The binder covers a surface formed by two stretches of its target, Regulator of microtubule dynamics protein 1 from Schistosoma. Each stretch is part helix and part loop, and together they present hydrophobic side chains, charged side chains and exposed backbone. The binder is a 65-residue minibinder that meets this surface with its β-strands.

Target sequence: MNAAKKAMEKNPNHANSLTWYGILWDEHNNLKGFLERFKNISELYDIWIRSEKADPNNFITESSLGIWYFIMTDVYRTKPELFKGTKYTGSEFSYESALKHMLKCEELAPMRSVITLAYLAKCYARLGQKDKAKEYGLKVLNYPAHHVEADEAKEEVKELLQTSK

Starting binder: GKVEKKNLTEEEYEELYDYAKENAVGPLEIESEDLIKTIFEDEDGNLTLLFKYKDGTYEVVRYIN

The two are predicted to dock like this:
């Protein structure tokens, strides 16, 4: 663990996509990856909160917090016993909290984070707001980048929009 | 995707705890005022949460693939 965890502690925005990838896709078949990411995700919140206080205009920090709330809400809804005995009661987690941070990310830096756009689509779908989910999903599908994260985001959004018809 | 919950005897708890410490993928242990929770992959590959409560009771929760 040590090198990846140390990198996340020193530069949380750099580690964002690497840490969240496995959690994003639901850990049905990769328990070791899930356990490592779950342990690390609980430690990242305080780092990102301090980063937000130090620079409230950092769109990457808002993206990271939005993704944190989204994933924790998903985990709590599907596996709530993971939180028994932790400081988390579950009342902290909502898709609305995730949405707030992701929308702030887009306000600060429109169209700069394809991953944030993908999470906005997912978040609106979880909330039952299909028109908004489609709006952000189309932004992802039309995103001009061709790197690994963008390609993965586009595939996830294609699946999301098909199941949300 | 099923969840299984089962109350355990002390002997059953110790057997699972020994497995977690010696053989399992993971394990991650969290201790609070009221319980100790050990999270690991069981022999069948299921995400498994093993609880030891302050009141002397024991429980296992399995998330079945």
């Amino acid at each position: 663990m040590n090198a990846a965890k140390k990198a996340m502690e020193k530069n949380p925005n750099h580690a964002n996509s690497l840490t969240w990838y496995g959690i994003l896709w639901d850990e049905h078949n990769n328990l070791k990856g899930f356990l490592e990411r779950f342990k690390n995700i609980s430690e990242l919140y305080d780092i990102w909160i301090r980063s937000e206080k130090a620079d409230p205009n950092n769109f990457i920090t808002e993206s990271s917090l939005g993704i944190w709330y989204f994933i924790m809400t998903d985990v709590y809804r599907t596996k709530p016993e993971l939180f028994k005995g932790t400081k988390y009661t579950g009342s902290e987690f909502s898709y609305e909290s995730a949405l707030k941070h992701m929308l702030k990310c887009e306000e600060l830096a429109p169209m700069r984070s394809v991953i944030t756009l993908a999470y906005l689509a997912k978040c609106y779908a979880r909330l039952g707001q299909k028109d908004k989910a489609k709006e952000y999903g189309l932004k992802v599908l039309n995103y001009p980048a061709h790197h690994v994260e963008a390609d993965e985001a586009k595939e996830e959004v294609k699946e999301l929009l098909q199941t949300s018809k | 995707g099923k969840v299984e919950k089962k109350n355990l005897t002390e002997e059953e708890y110790e057997e699972l705890y020994d497995y977690a410490k010696e053989n399992a993928v993971g394990p991650l242990e969290i201790e609070s005022e009221d319980l100790i929770k050990t999270i690991f992959e069981d022999e069948d590959g299921n995400l498994t949460l093993l609880f030891k409560y302050k009141d002397g009771t024991y429980e296992v929760v399995r998330y079945i693939n």

All structures and outcomes here are computed, so each verdict comes from a prediction and none from an experiment. Every mutant is made from, and compared with, the best design so far, called the incumbent. Edited residues always belong to the binder.

The first mutant combines Pro27 to Glu with Leu49 to Phe. Pro27, on strand 2, has no steady target contact, while Leu49, on strand 4, rests against the target's Glu81 and Leu82. Predicted affinity is higher, and the mutant becomes the incumbent. Phe49 keeps the same partners, and Glu27 only grazes the target's Leu35. Elsewhere, binder Glu41 leaves the target's Leu31 for Gly33 and Phe34, gaining a hydrogen bond to the Phe34 backbone. That adjustment may explain the gain, but neither edit can be credited alone.

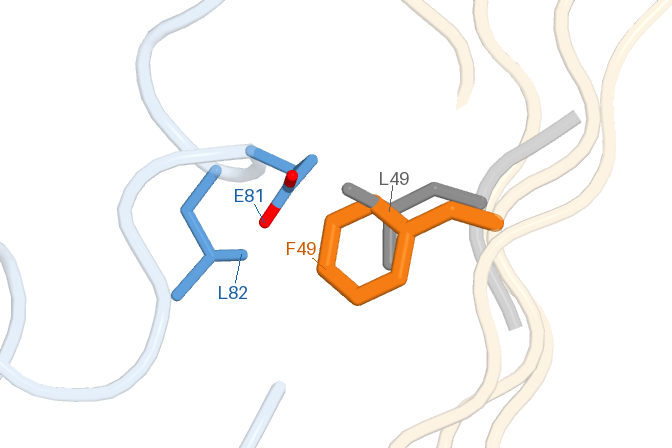
Leu49 to Phe beside Glu81 and Leu82, with the old side chain gray, the new one orange and target residues blue. Dashes in these pictures mark polar contacts in a single prediction; only those that persist from model to model count as bonds in the text.

Next come Glu41 to Ile and Val61 to Arg. Glu41, on strand 3, lies against the target's Gly33, Phe34 and Leu35 and hydrogen-bonds to the backbone of the latter two. Val61, on strand 5, touches target Glu81. Computed binding goes down sharply, and no reliable pose emerges. Isoleucine cannot replace a carboxylate as an acceptor for backbone NH groups, though the long arginine may also interfere.

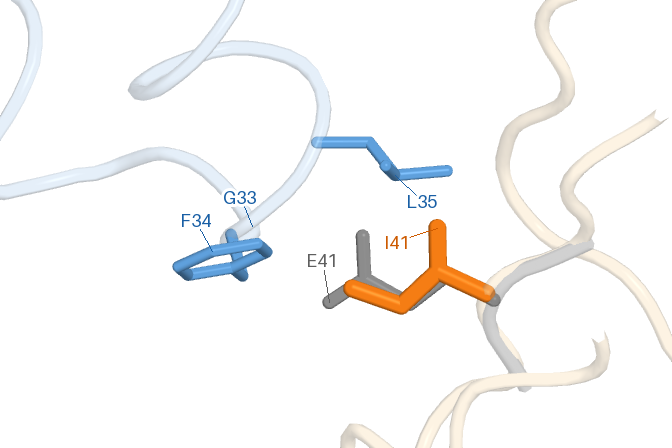
Glu41 to Ile, laid onto the incumbent's pose, with target Gly33, Phe34 and Leu35.

Lys37 to Tyr is paired with Phe49 to Asn. From strand 3, Lys37 hydrogen-bonds to the backbone of the target's Glu81, Leu82 and Lys84, while Phe49 covers Glu81 and Leu82. This is a far poorer predicted binder, with no dependable placement. A rigid ring probably cannot reach those carbonyls as lysine does, and asparagine removes hydrophobic cover from Leu82.

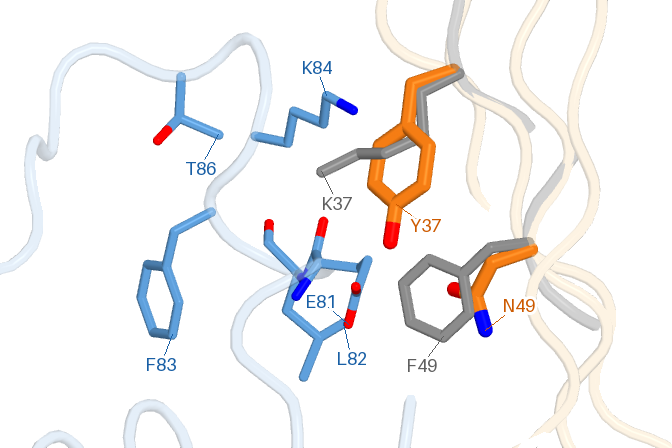
Lys37 to Tyr and Phe49 to Asn, laid onto the incumbent's pose, near target Glu81, Leu82 and Lys84.

The same positions, with the same starting contacts, now receive Lys37 to Gln and Phe49 to Leu. The pair is predicted to stabilize the complex, so the new incumbent carries Glu27, Gln37 and the original Leu49. Gln37 preserves the backbone hydrogen bonds, and Leu49 still meets target Glu81 and Leu82. On strand 2, binder Leu28 gains the target's Phe38 and Lys39, and binder Ile30 gains Gly85. Glutamine may suit the site because it donates hydrogen bonds without bringing positive charge near target Lys84, although its effect is not isolated.

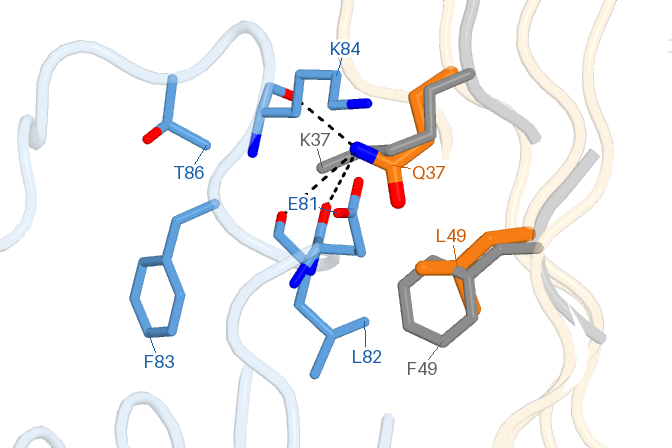
Lys37 to Gln and Phe49 to Leu beside target Glu81, Leu82 and Lys84.

Consider Glu41 to Asn together with Glu59 to Asp. Glu41 holds the backbone of target Phe34 and Leu35, and Glu59, on strand 5, forms a salt bridge with target Lys84. Predicted affinity is much lower, and the binder's position becomes uncertain. Both replacements are polar but one carbon shorter, so lost reach is a plausible cause, as is the lost charge at position 41.

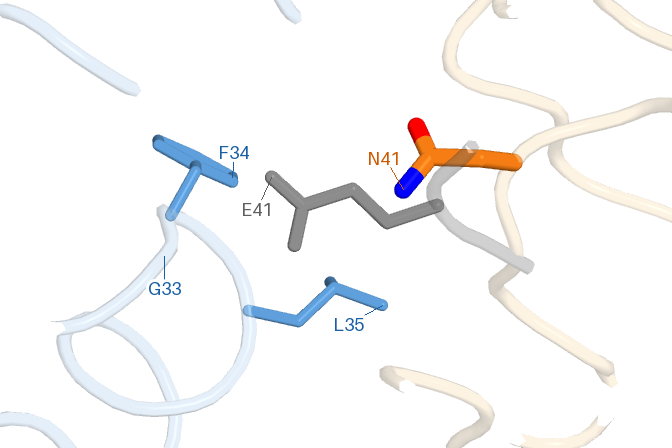
Glu41 to Asn, laid onto the incumbent's pose, with target Gly33, Phe34 and Leu35.

Another mutant takes Gln37 to Trp and Val61 to Arg. Gln37 bonds to the target backbone at Glu81, Leu82 and Lys84, and Val61 sits against Glu81. The edits are predicted to destabilize the complex severely, leaving no trustworthy pose. Tryptophan is probably too bulky for glutamine's niche. Arginine could in principle pair with Glu81, but neither mutant carrying it shows any benefit.

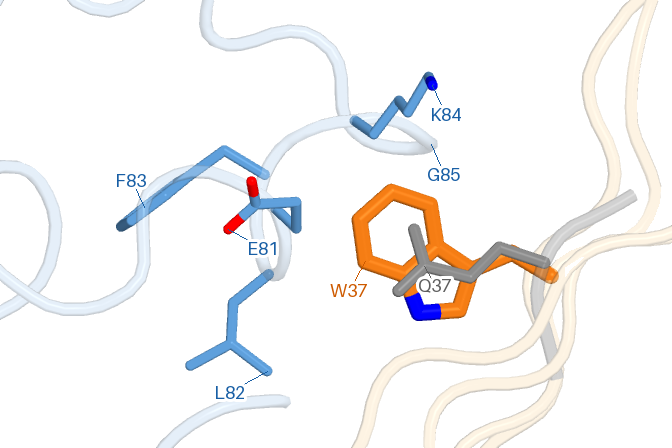
Gln37 to Trp near target Glu81, Leu82, Lys84 and Gly85.

Leu35 to Asn arrives with Tyr63 to Lys. The binder's Leu35, on strand 3, leans on target Lys84 and Gly85. Tyr63, on strand 5, lies along target Lys79 and Glu81 and hydrogen-bonds to the Glu81 backbone. Computed binding falls steeply, with no convincing arrangement of the two chains. Both edits give up packing surface, and a lysine at 63 may also be repelled by Lys79.

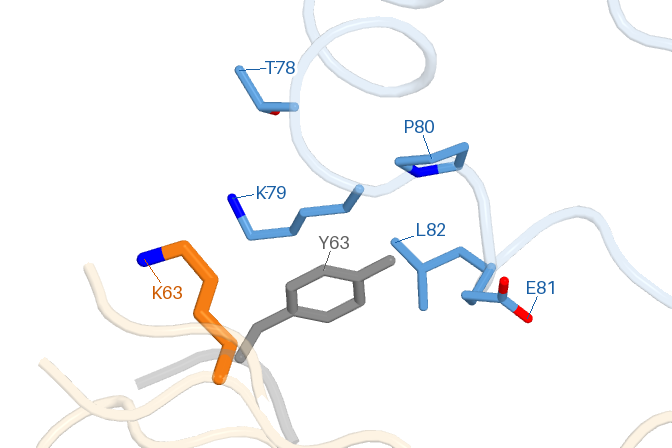
Tyr63 to Lys, laid onto the incumbent's pose, with target Lys79, Pro80 and Glu81.

Now take Gln37 to Glu and Tyr63 to Phe, at two residues that both hydrogen-bond to the backbone of target Glu81. The result is a much poorer predicted binder whose pose is unresolved. Each edit nearly preserves shape while removing a donor: glutamate lacks the amide NH₂, and phenylalanine lacks the hydroxyl. The target's carbonyls probably go unsatisfied, and Glu37 would face them with a negative charge.

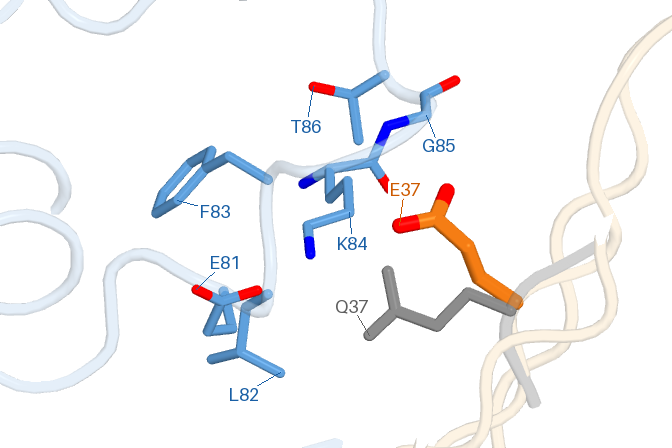
Gln37 to Glu, laid onto the incumbent's pose, among target Glu81, Leu82, Lys84 and Gly85.

In the following mutant the edits are Tyr53 to Ser and Tyr63 to Glu. Tyr53, on strand 4, hydrogen-bonds to target Lys84, and Tyr63 spans target Lys79 and Glu81. Predicted affinity is far lower. Ser53 makes no lasting contact, Glu63 retains only Lys79, and binder Gln37 loses its bond to the Glu81 backbone. Serine seems too short to reach, while glutamate offers neither a ring nor a donor.

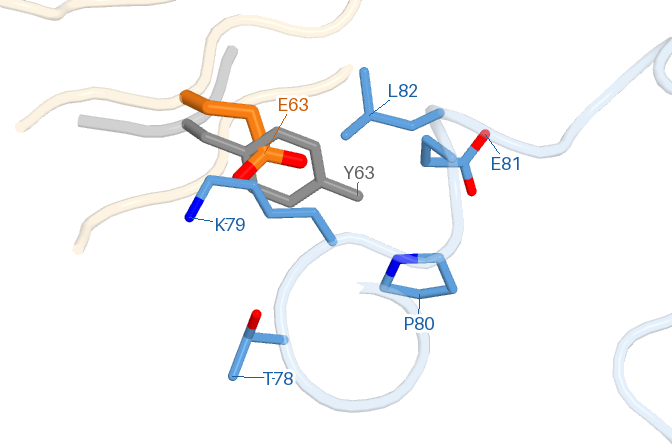
Tyr63 to Glu beside target Lys79, Pro80 and Glu81.

Strand 3 takes both Leu35 to Ile and Gln37 to Ala. Binder Leu35 touches target Lys84 and Gly85, and Gln37 bonds to the adjoining target backbone. Here computed binding goes down a long way. The binder adopts a different pose, with Ile35 against target Lys79, Glu81 and Leu82, and Ala37 against Leu82. Alanine's side chain cannot hydrogen-bond, which may free the sheet to shift, though isoleucine's branching could contribute.

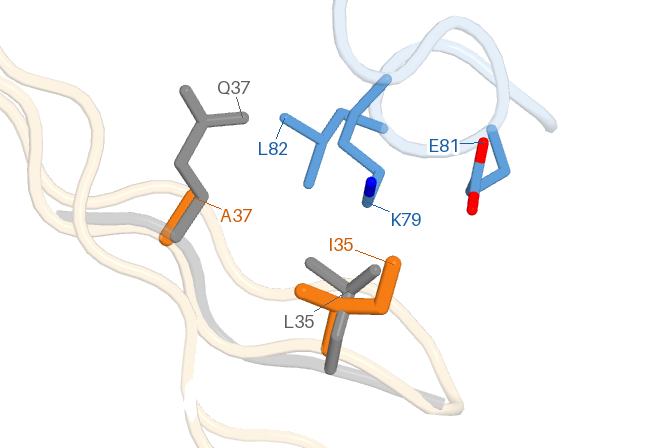
Leu35 to Ile and Gln37 to Ala, with the old binder laid onto the new pose, near target Lys79, Glu81 and Leu82.

Ile39 to Val is combined with Glu59 to Tyr. Ile39, on strand 3, bridges the target's Leu35 and Leu82, while Glu59 pairs with target Lys84. This combination is predicted to destabilize the complex greatly. Val39 still touches both leucines, but Tyr59 has no stable partner, and binder Tyr53 loses its hydrogen bond to Lys84. The undoing of the polar contacts around that lysine is the likelier cause.

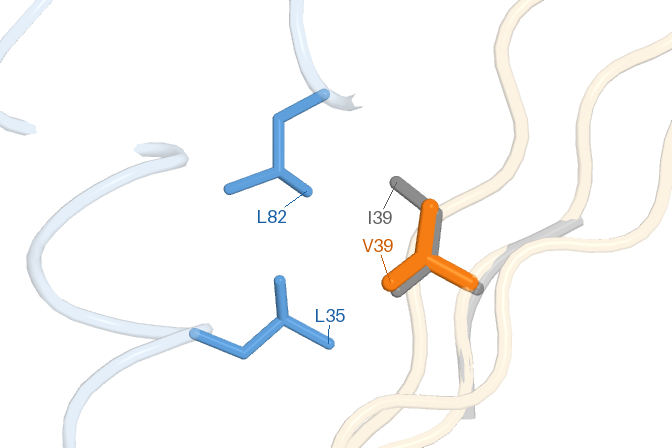
Ile39 to Val with target Leu35 and Leu82.

We turn to Leu47 to Ile and Val61 to Asp. Leu47, on strand 4, nestles among the target's Phe34, Leu35, Lys79 and Leu82, and Val61 contacts target Glu81. Predicted affinity is lower, though the drop is not drastic. Ile47 merely brushes Phe34, Lys79 and Leu82, and Asp61 puts a negative charge close to Glu81. Looser packing and charge repulsion are both reasonable explanations.

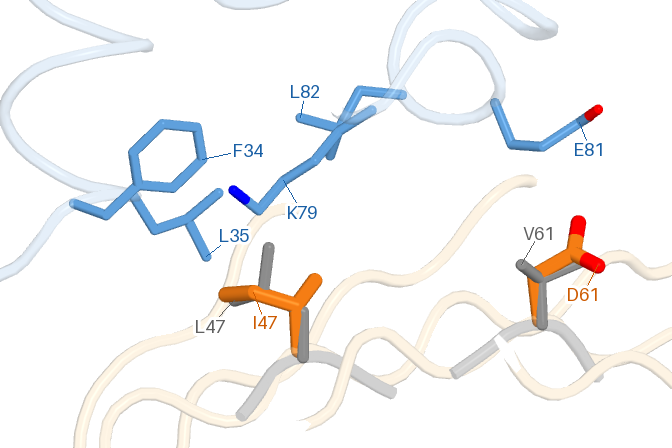
Leu47 to Ile and Val61 to Asp with target Phe34, Leu35, Lys79, Glu81 and Leu82.

Ile39 to Trp and Phe51 to Tyr alter the residue between the target's Leu35 and Leu82 and a strand 4 ring resting on target Lys84. The mutant is a far poorer predicted binder. Trp39 adds contact with target Phe38, and Tyr51 adds a hydrogen bond to the Glu81 backbone. However, binder Leu28 loses Phe38, and binder Ile30 loses Gly85 and Thr86. The large indole may push strand 2 aside, so new contacts need not bring a net gain.

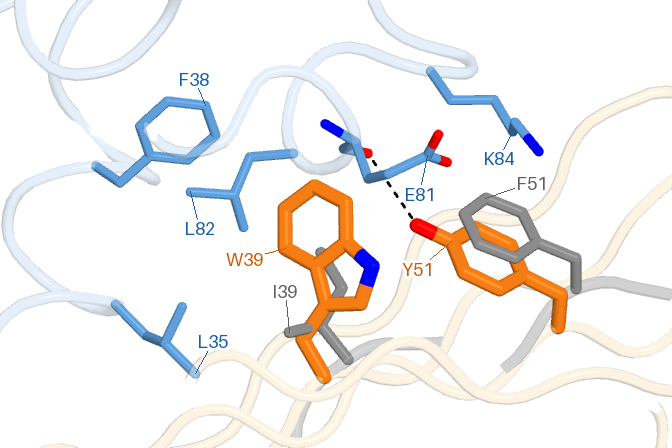
Ile39 to Trp and Phe51 to Tyr with target Leu35, Phe38, Glu81, Leu82 and Lys84.

The next pair is Leu35 to Phe and Phe40 to Thr, both on strand 3. Binder Leu35 lies on target Lys84 and Gly85, whereas Phe40 only skims the target's Leu35. Computed binding is about the same, and the incumbent stays. Both new residues keep their predecessors' contacts, although binder Gln37 loses its bond to the Glu81 backbone. Position 35 apparently has room for a ring, and position 40 seems peripheral.

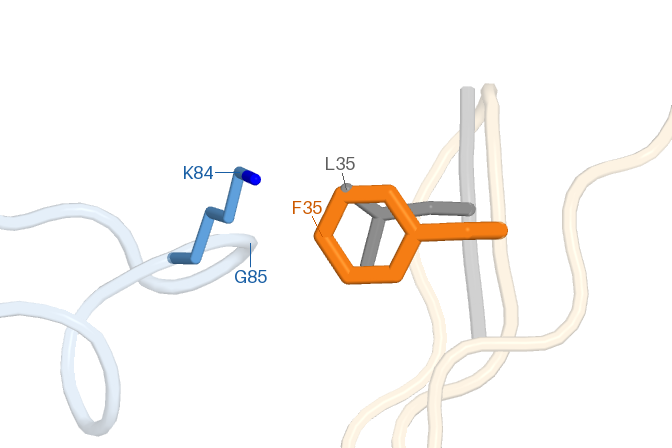
Leu35 to Phe against target Lys84 and Gly85.

Lys5 to Leu comes with Ile30 to Leu. Lys5, on strand 1, forms a salt bridge with target Glu81, and Ile30 touches target Gly85 and Thr86. Predicted affinity is essentially unchanged, so neither edit is kept. Leu5 makes no steady contact, and Leu30 retains only Gly85. Binder Lys2 takes over the salt bridge to Glu81, which may cushion the loss.

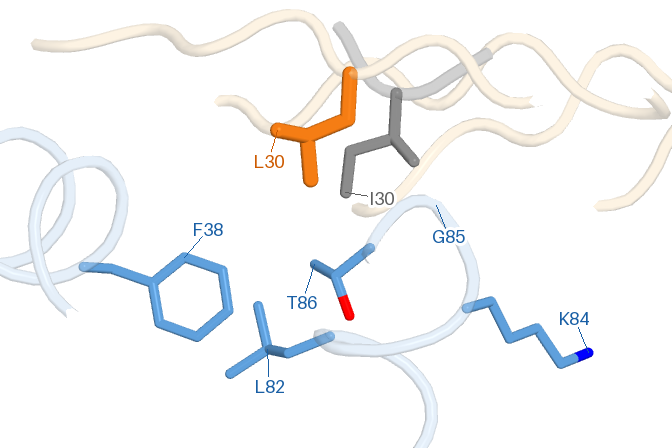
Ile30 to Leu near target Lys84, Gly85 and Thr86.

Glu41 to Leu and Tyr63 to Leu replace the hydrogen-bond partners of the target backbone at Phe34 and Leu35 and at Glu81, respectively. Together they are predicted to destabilize the complex strongly, and no credible pose is found. Leucine can make neither set of bonds, and its hydrophobic surface probably cannot compensate for leaving backbone groups unpaired.

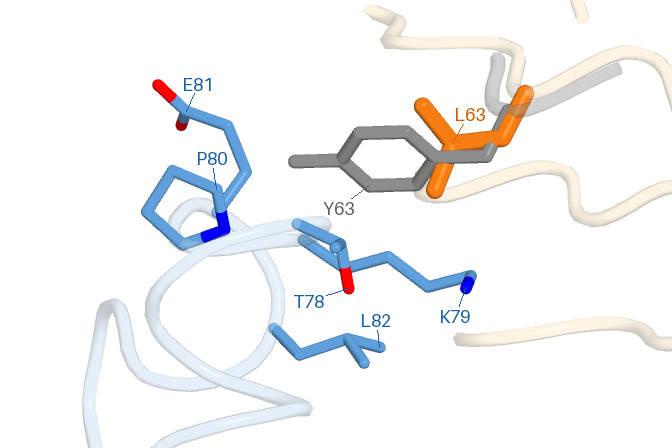
Tyr63 to Leu, laid onto the incumbent's pose, with target Lys79, Pro80 and Glu81.

Leu49 to Phe is now tried with Glu59 to Asn. Leu49 covers target Glu81 and Leu82, and Glu59 pairs with target Lys84. Computed binding drops heavily, and the binder has no well-defined placement. Phe49 is accommodated in an earlier incumbent, albeit alongside Lys37, so suspicion falls mainly on the shorter, uncharged Asn59, which cannot form the salt bridge.

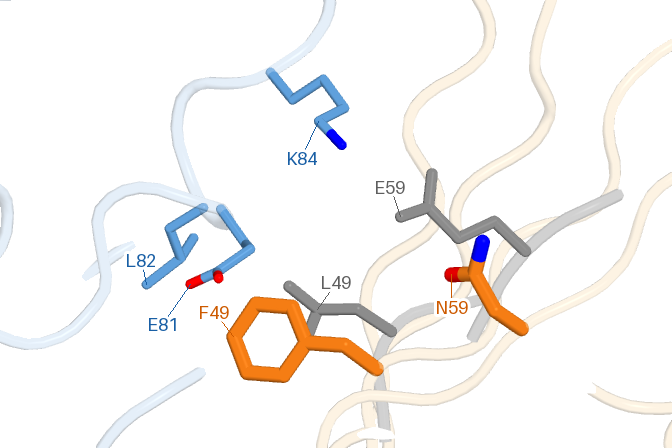
Leu49 to Phe and Glu59 to Asn with target Glu81, Leu82 and Lys84.

A further mutant joins Phe40 to Tyr with Tyr63 to His. Phe40 lightly touches the target's Leu35, while Tyr63 lies against target Lys79 and Glu81 and bonds to the Glu81 backbone. It is neither a better nor a poorer predicted binder to any clear degree, and the incumbent remains. Tyr40 stays marginal, while His63 rests on Lys79 and hydrogen-bonds to Glu81. Histidine shares with tyrosine a ring that can donate a hydrogen bond, a combination missing from lysine, phenylalanine, glutamate and leucine.

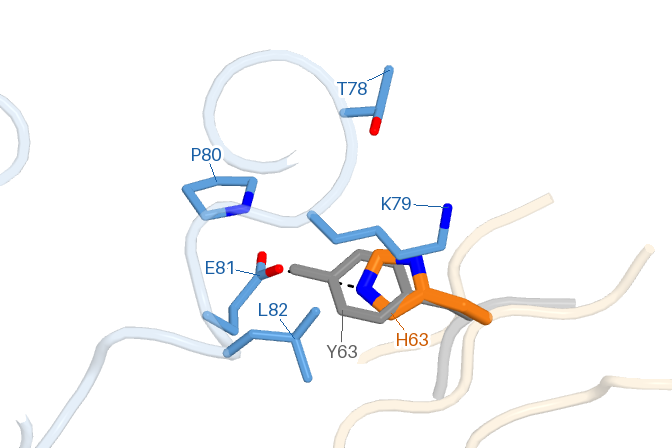
Tyr63 to His beside target Lys79, Pro80 and Glu81.

Glu41 to Arg and Glu59 to Arg reverse the charges facing the backbone of target Phe34 and Leu35 and the side chain of target Lys84. Predicted affinity is very much lower, and the complex has no reliable structure. Arginine is a donor where the backbone NH groups presumably need an acceptor, and at position 59 it would turn attraction to Lys84 into repulsion.

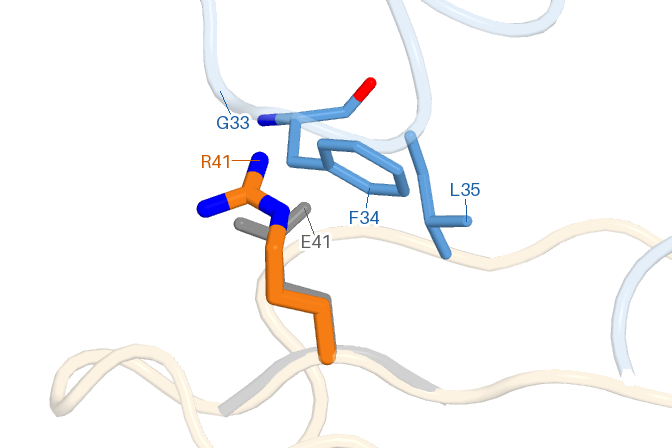
Glu41 to Arg, laid onto the incumbent's pose, with target Gly33, Phe34 and Leu35.

The best design overall is the fourth mutant, which differs from the start by Pro27 to Glu and Lys37 to Gln. It is a far better predicted binder than the starting design, and its interface is modelled with confidence.

Final binder: GKVEKKNLTEEEYEELYDYAKENAVGELEIESEDLIQTIFEDEDGNLTLLFKYKDGTYEVVRYIN

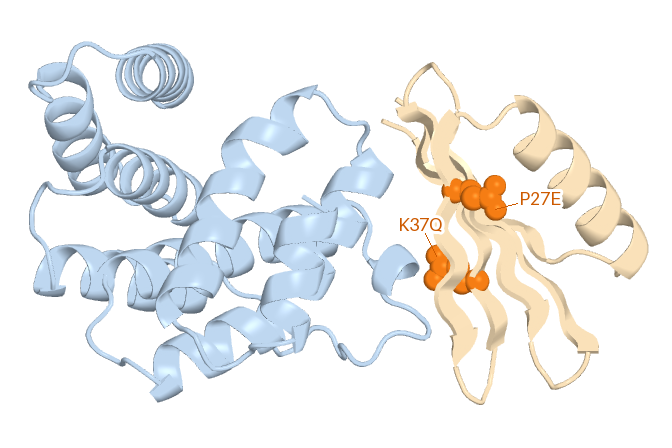
The whole final complex, with the target pale blue, the binder pale orange and the side chains that differ from the start as orange spheres.

Because every mutant carries two edits, the preferences at single positions are inferences. The predictions favor a binder that satisfies this target's exposed backbone. At binder position 37 they favor a slender, flexible donor for the carbonyls of target Glu81, Leu82 and Lys84, with glutamine in the best design and lysine also workable. They favor glutamate at 41 for the backbone of target Phe34 and Leu35, and a hydrogen-bonding ring, tyrosine or histidine, at 63. Target Lys84 is best served by the binder's Glu59 and Tyr53, with Phe51 alongside.

Between these polar anchors, the predictions favor closely fitted hydrophobic side chains on the binder: Ile39 and Leu47 against the target's Leu35 and Leu82, leucine or phenylalanine at 35 and 49, and Val61 beside target Glu81. Binder positions 5, 30 and 40 appear more forgiving. The changes to avoid are bulky rings at 37 or 39, loss of the donor at 37 or 63, shortening or changing the charge of the glutamates at 41 and 59, and a charged residue at 61.